User: How does a binder grip a site where oily side chains lie between charged ones? The target is a magnesium transporter from Pseudomonadota, possibly a single domain of it, and the binder has 75 residues.

Target: MSVVAAYLYQSGIRVRPVAIDERIDCPEDKSQFVWIGLVDPTLDELKTLEQNYSLHPLAVADAAKGDQLPKLDVFGNQLFVVAKTAWLEEGNIRYGETAIFLGHSHIISVRRASGRGHAALREQLEASSILLGHGVDYVLHAILDFIVDGYLPLGETLEDEVLEV

Starting binder: NIIIASKFLKPVIELHKILEKLAKYKGFYFGSFNKKIYKLYEILYDYFEENEDDEDDEEKEEAISLIKKLLKKLS

Reply: It has to cover nonpolar surface without burying charges unpaired. Binder helices 1 and 2 lie along the target helix bearing Leu144, Val148 and Tyr151, and helix 1 also reaches neighbouring strands. Residues cited from 70 upward are the target's, and lower numbers are the binder's. All structures and outcomes here are computed, with no binding measured.

User: What does p.Ile4Met/p.Lys7Glu/p.Ile43Met/p.Asp46Ser do?

Reply: Predicted binding is stronger, and this becomes the working design. In helix 1, position 4 moves from target Val165 to Ile93, while position 7 still grazes Tyr95. In helix 2, Met43 keeps Gly155 and trades Glu159 for Glu156. Removing Asp46 may ease repulsion near these acids, but no change is isolated.

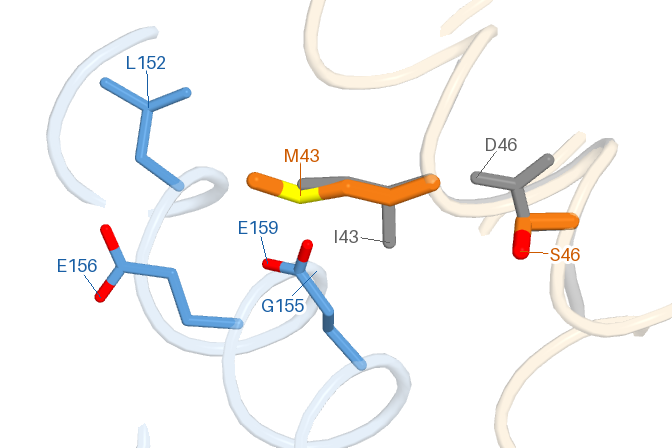
Changes p.Ile43Met/p.Asp46Ser near target Leu152, Gly155, Glu156 and Glu159, with old side chains gray, new ones orange and target residues blue. Here and below, any dashes link polar atoms that lie close in one sampled model; the text counts only contacts that most of the models share.

User: And p.Glu14Pro?

Reply: Predicted affinity is lower, so Glu14 stays. Both residues rest against target Pro70, but proline lacks a backbone NH and may distort helix 1.

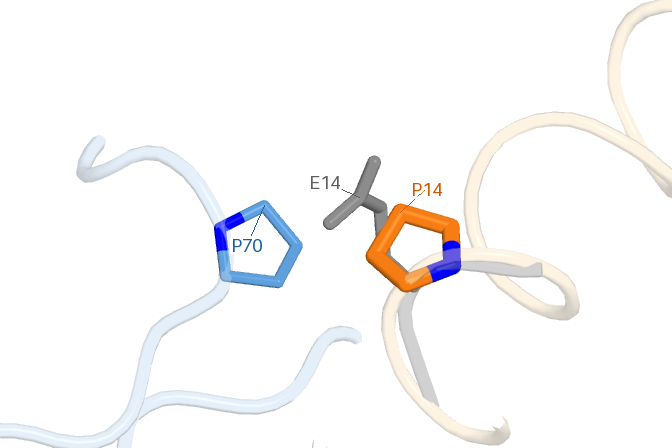
The change p.Glu14Pro beside target Pro70.

User: What about p.His16Gln?

Reply: It strengthens predicted binding and joins the working design. Neither residue holds a target contact. Elsewhere, Phe8 gains target Ile93 and loses Leu158, and Pro11 leaves Tyr151, so any benefit seems indirect.

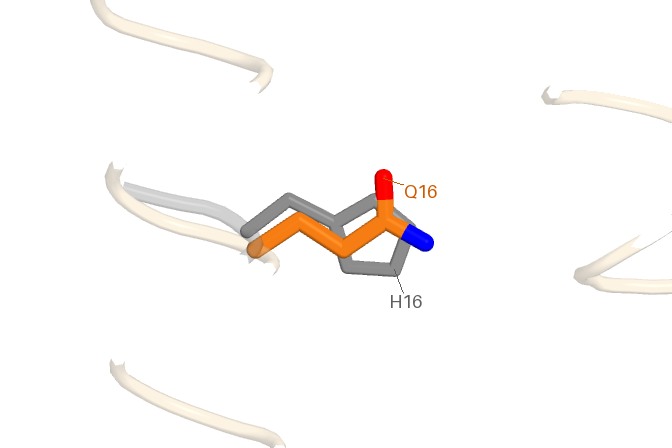
The change p.His16Gln, with no target residue close enough to draw.

User: How does p.Glu42Gly fare?

Reply: Predicted binding is weaker, and Glu42 is retained. Neither residue engages the target, and contacts gained elsewhere don't explain the decline. Glycine's flexibility may destabilize helix 2.

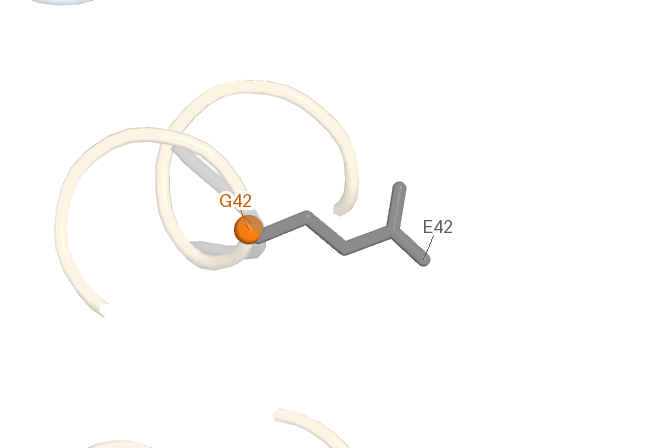
The change p.Glu42Gly, with no target residue in drawing range.

User: Next, p.Glu7Asn/p.Leu19Phe/p.Tyr25Gly/p.Leu40Met?

Reply: This variant has far lower predicted affinity and is dropped. Gly25 gives up tyrosine's contact with target Val74, Phe19 only brushes Leu144 where leucine packed, and Asn7 leaves Tyr95. Met40 adds Gly155, but Phe8 loses Tyr151 and its backbone hydrogen bond to Tyr95. Poorer helix 1 packing is a plausible cause.

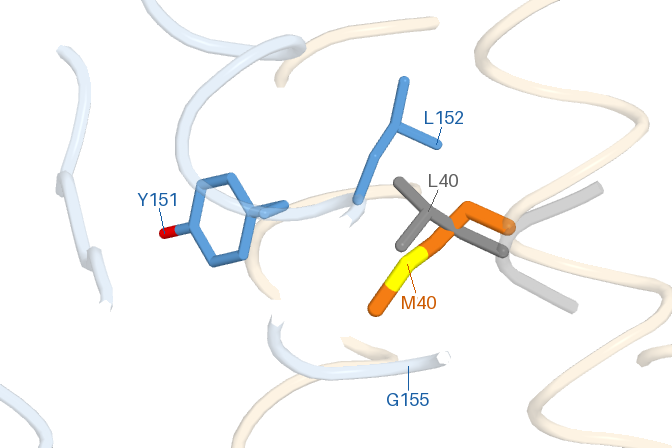
The change p.Leu40Met beside target Tyr151, Leu152 and Gly155.

User: What happens with p.Phe28Met?

Reply: Predicted binding weakens, so Phe28 remains. In the loop between the helices, its ring lies against target Asp137 and His141, whereas methionine keeps only His141. Phe8's backbone bond to Tyr95 also disappears, so the cost may not be local.

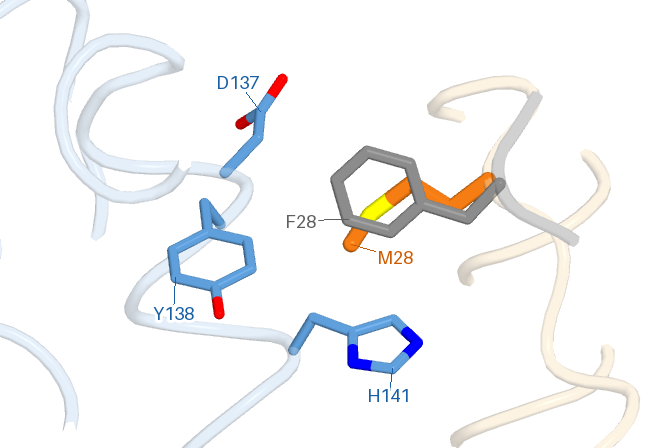
The change p.Phe28Met near target Asp137, Tyr138 and His141.

User: And p.Asn1Ser?

Reply: Predicted affinity is about the same, and Asn1 stays. Neither small polar residue at the binder's tip holds on to the target.

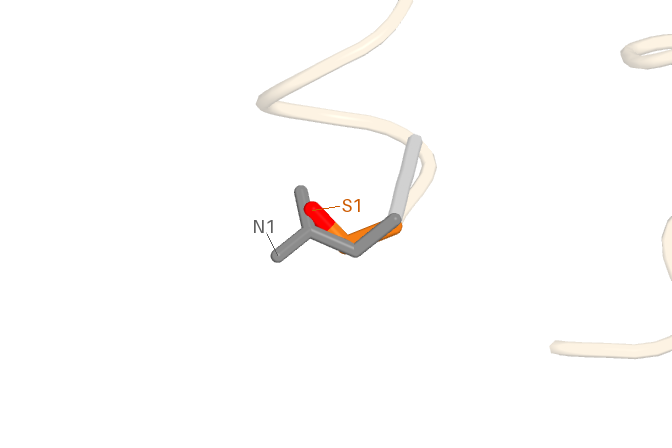
The change p.Asn1Ser, with no target residue near enough to show.

User: What comes of p.Glu7Asp/p.Phe8Thr/p.Ser32Met/p.Lys36Arg?

Reply: Predicted binding is much weaker, and none is kept. Phe8 packed against target Ile93, Tyr151 and Leu154, while the smaller threonine only skims the last two. Asp7 gains a hydrogen bond to Tyr95, Met32 loses serine's light touch on Asp145, and Arg36 preserves the salt bridges to Asp145 and Asp149. The missing ring is the likeliest cause, though it isn't tested alone.

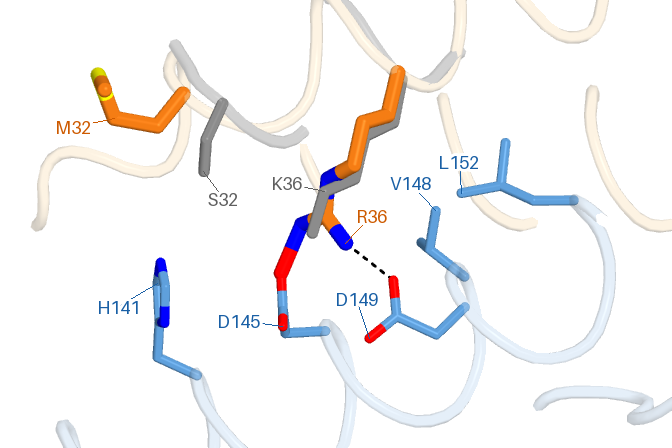
Changes p.Ser32Met/p.Lys36Arg near target His141, Asp145, Val148, Asp149 and Leu152.

User: How about p.Leu40Tyr?

Reply: Predicted affinity holds roughly steady, so Leu40 stays. Tyrosine keeps target Tyr151 and Leu152 and adds Gly155, but Phe8 loses Tyr151 and Met4 loses Ile93, perhaps cancelling any gain.

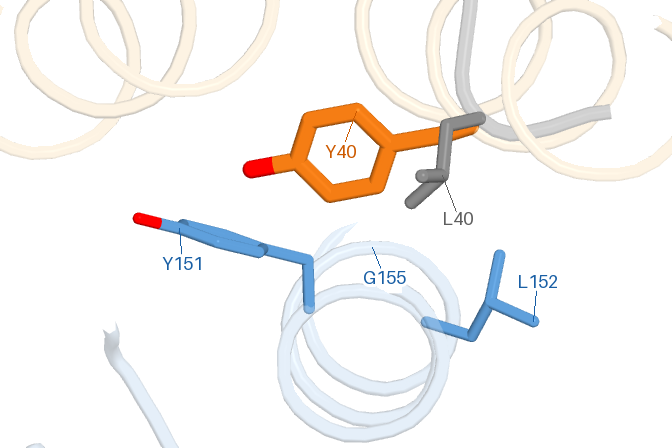
The change p.Leu40Tyr beside target Tyr151, Leu152 and Gly155.

User: And p.Pro11Ala?

Reply: Predicted affinity is higher, and Ala11 enters the working design. Proline lay against target Lys84; alanine nestles against Tyr95 and Tyr151. Glu14 now pairs with Lys84, and Ala5 and Phe8 reach Leu158. Restoring a backbone NH probably lets helix 1 seat better.

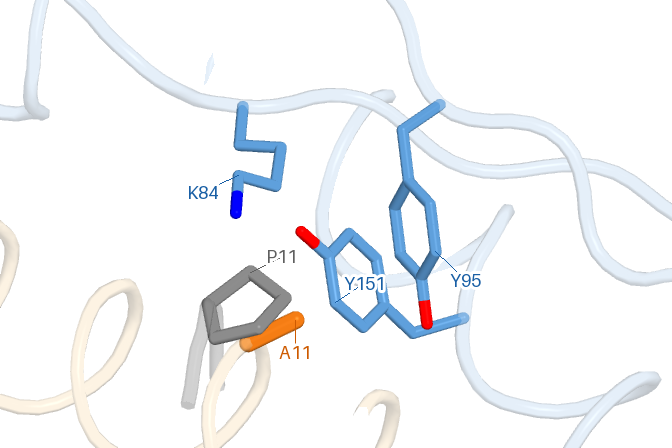
The change p.Pro11Ala among target Lys84, Tyr95 and Tyr151.

User: What does p.Phe8Lys/p.Lys21Asp/p.Tyr25Phe/p.Phe28Leu give?

Reply: Far weaker predicted binding, so it is set aside. Lys8 loses target Tyr151 and the Tyr95 backbone bond, and puts a charge among Ile93, Leu154 and Leu158, which is probably costly. The short Asp21 hardly reaches Leu72, Phe25 trades Leu79 for Leu72, and Leu28 swaps Leu140 and His141 for Asp137. Any of these could contribute.

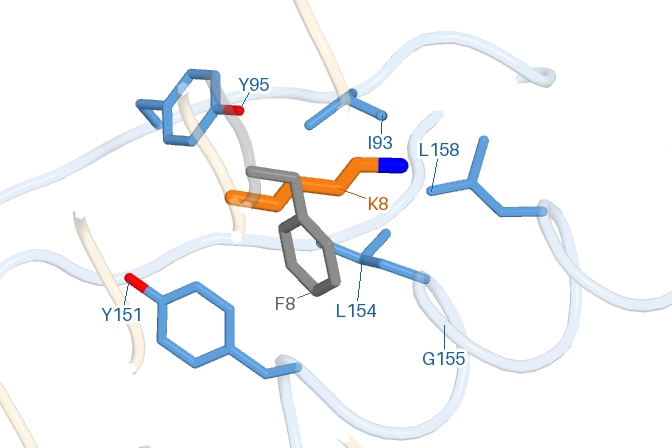
The change p.Phe8Lys amid target Ile93, Tyr95, Tyr151, Leu154, Gly155 and Leu158.

User: Then p.Ser6Lys/p.Ile18Val/p.Glu50Lys/p.Asn51Thr?

Reply: Predicted binding is essentially unchanged, as is the working design. Val18 covers target Pro70 and Lys71 as isoleucine did, and Lys50 adds Leu163 to Val162. Position 6 stays off the target and position 51 at its fringe.

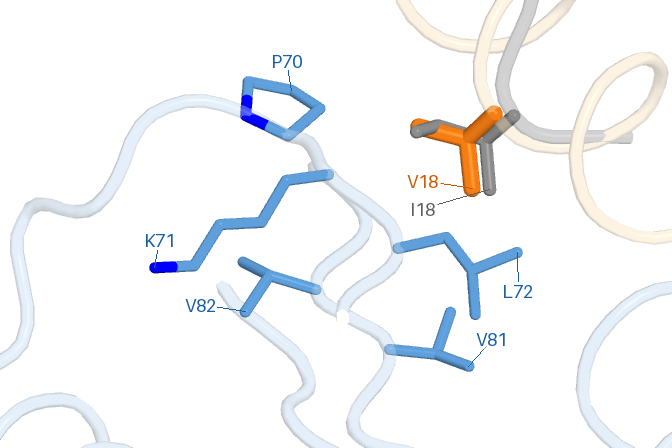
The change p.Ile18Val near target Pro70, Lys71, Leu72, Val81 and Val82.

User: What about p.Phe33Leu?

Reply: There is little difference in predicted affinity, and Phe33 is kept. Leucine retains target Leu144, Asp145 and Val148 but loses His141, which Phe30 picks up. Nonpolar bulk seems sufficient at this helix 2 position.

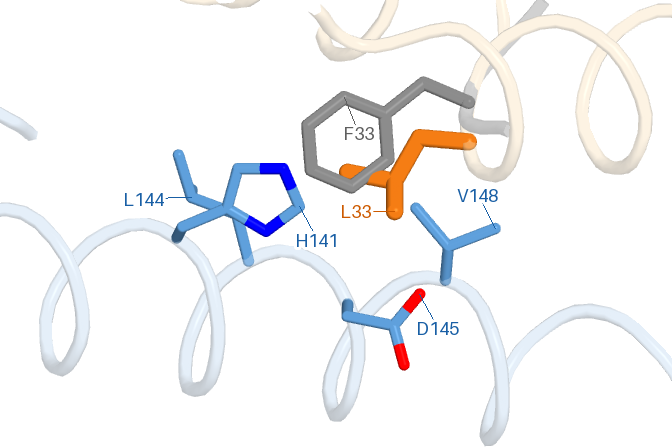
The change p.Phe33Leu against target His141, Leu144, Asp145 and Val148.

User: And p.Lys21Arg?

Reply: Predicted binding is comparable, so Lys21 remains. Both long side chains lie on target Leu72. Arginine adds a hydrogen bond to its backbone, perhaps worth little in competition with water.

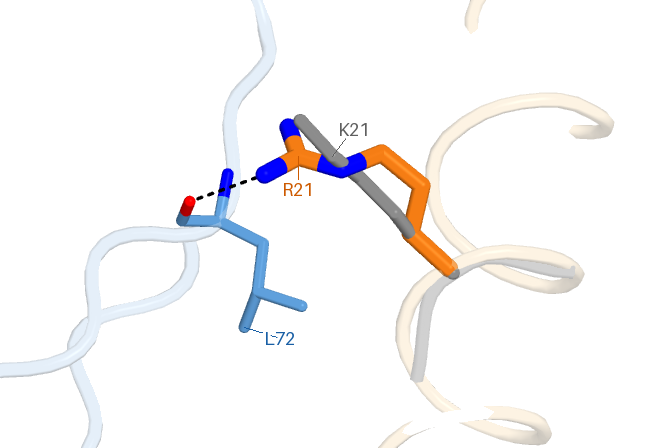
The change p.Lys21Arg beside target Leu72.

User: How does p.Leu19Val/p.Lys21Gln/p.Tyr29Asn/p.Asn51Lys do?

Reply: It leaves predicted affinity about level and isn't adopted. Val19 loosens on target Leu144, while Gln21 keeps Leu72. Asn29 gains a backbone hydrogen bond to His141, and Lys51 a salt bridge to Glu161. Gains and losses may balance.

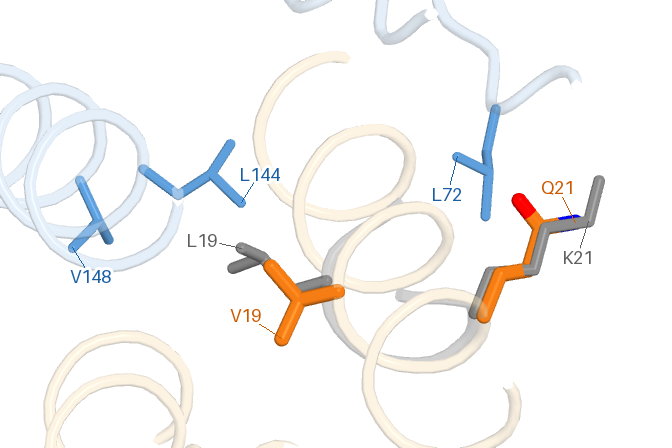
Changes p.Leu19Val/p.Lys21Gln near target Leu72, Leu144 and Val148.

User: What does p.Phe28Met do now that Ala11 is present?

Reply: This time predicted binding is about the same, and Phe28 stays. Methionine keeps target His141 and loses Leu140, but Phe8's backbone bond survives. The ring's value appears to depend on the rest of the binder.

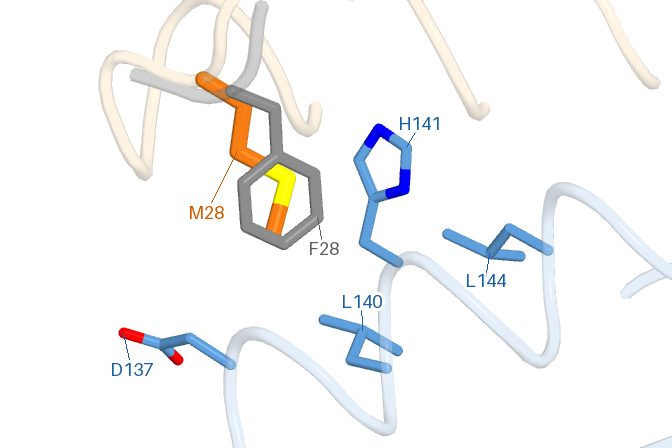
The change p.Phe28Met near target Asp137, Leu140, His141 and Leu144.

User: And p.Ala11Asn/p.Leu19Ile/p.Lys36Ser/p.Leu40Val?

Reply: Predicted affinity is lower, and the variant is discarded. Ser36 forfeits the salt bridges to target Asp145 and Asp149, Val40 loses Tyr151, and Ile19 leaves Leu144 to graze Val148. Asn11 keeps both tyrosines and adds Lys84, whose pairing with Glu14 breaks. The losses can't be apportioned.

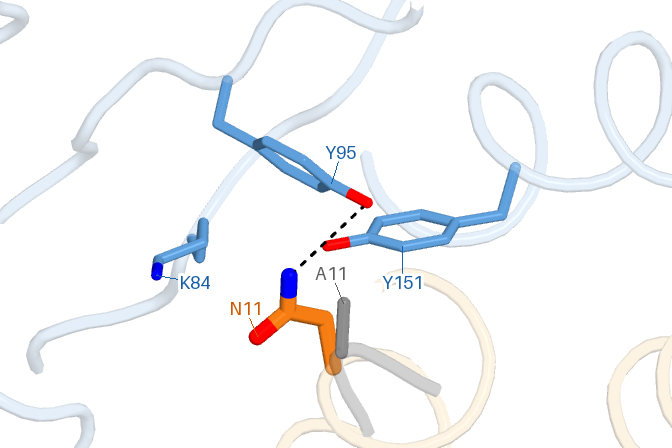
The change p.Ala11Asn among target Lys84, Tyr95 and Tyr151.

User: Which design comes out best?

Reply: The one carrying p.Ile4Met/p.Lys7Glu/p.Pro11Ala/p.His16Gln/p.Ile43Met/p.Asp46Ser. Its predicted binding is far stronger than the starting binder's, and its interface is modelled with confidence.

Final binder: NIIMASEFLKAVIELQKILEKLAKYKGFYFGSFNKKIYKLYEMLYSYFEENEDDEDDEEKEEAISLIKKLLKKLS

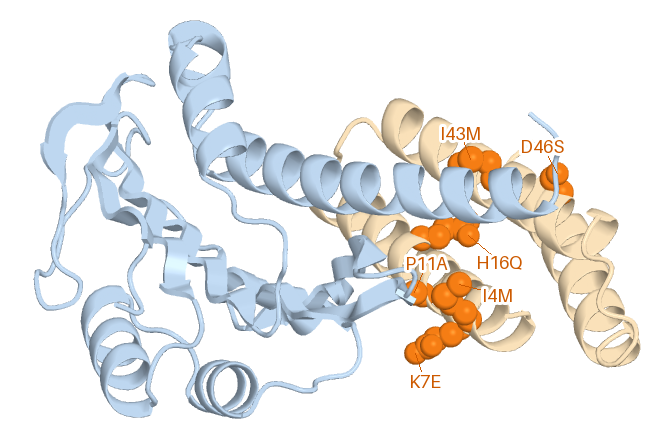
The whole final complex, with the target pale blue, the binder pale orange and side chains that differ from the start as orange spheres.

User: So what does this target want from a binder?

Reply: The predictions favor Phe8 against target Ile93, Tyr151, Leu154 and Leu158, a small, helix-friendly Ala11 beside Tyr95, and Glu14 paired with Lys84. Nonpolar side chains at binder positions 15, 19, 22, 33 and 40 cover the stripe from Leu144 to Leu152, with leucine or an aromatic ring tolerated at 33 and 40. Ile18, Lys21 and Tyr25 cover the target segment from Pro70 to Leu79, and Phe28 rests on His141. Lys26 meets Asp137, and a long positive side chain at 36 suits Asp145 and Asp149.

The predictions disfavor proline at 11 or 14 and glycine at 42. They also argue against a small or charged residue at 8 and against shortening 25 or 36, though that evidence comes only from combined changes. An extra hydrogen bond or contact does not by itself promise higher predicted affinity.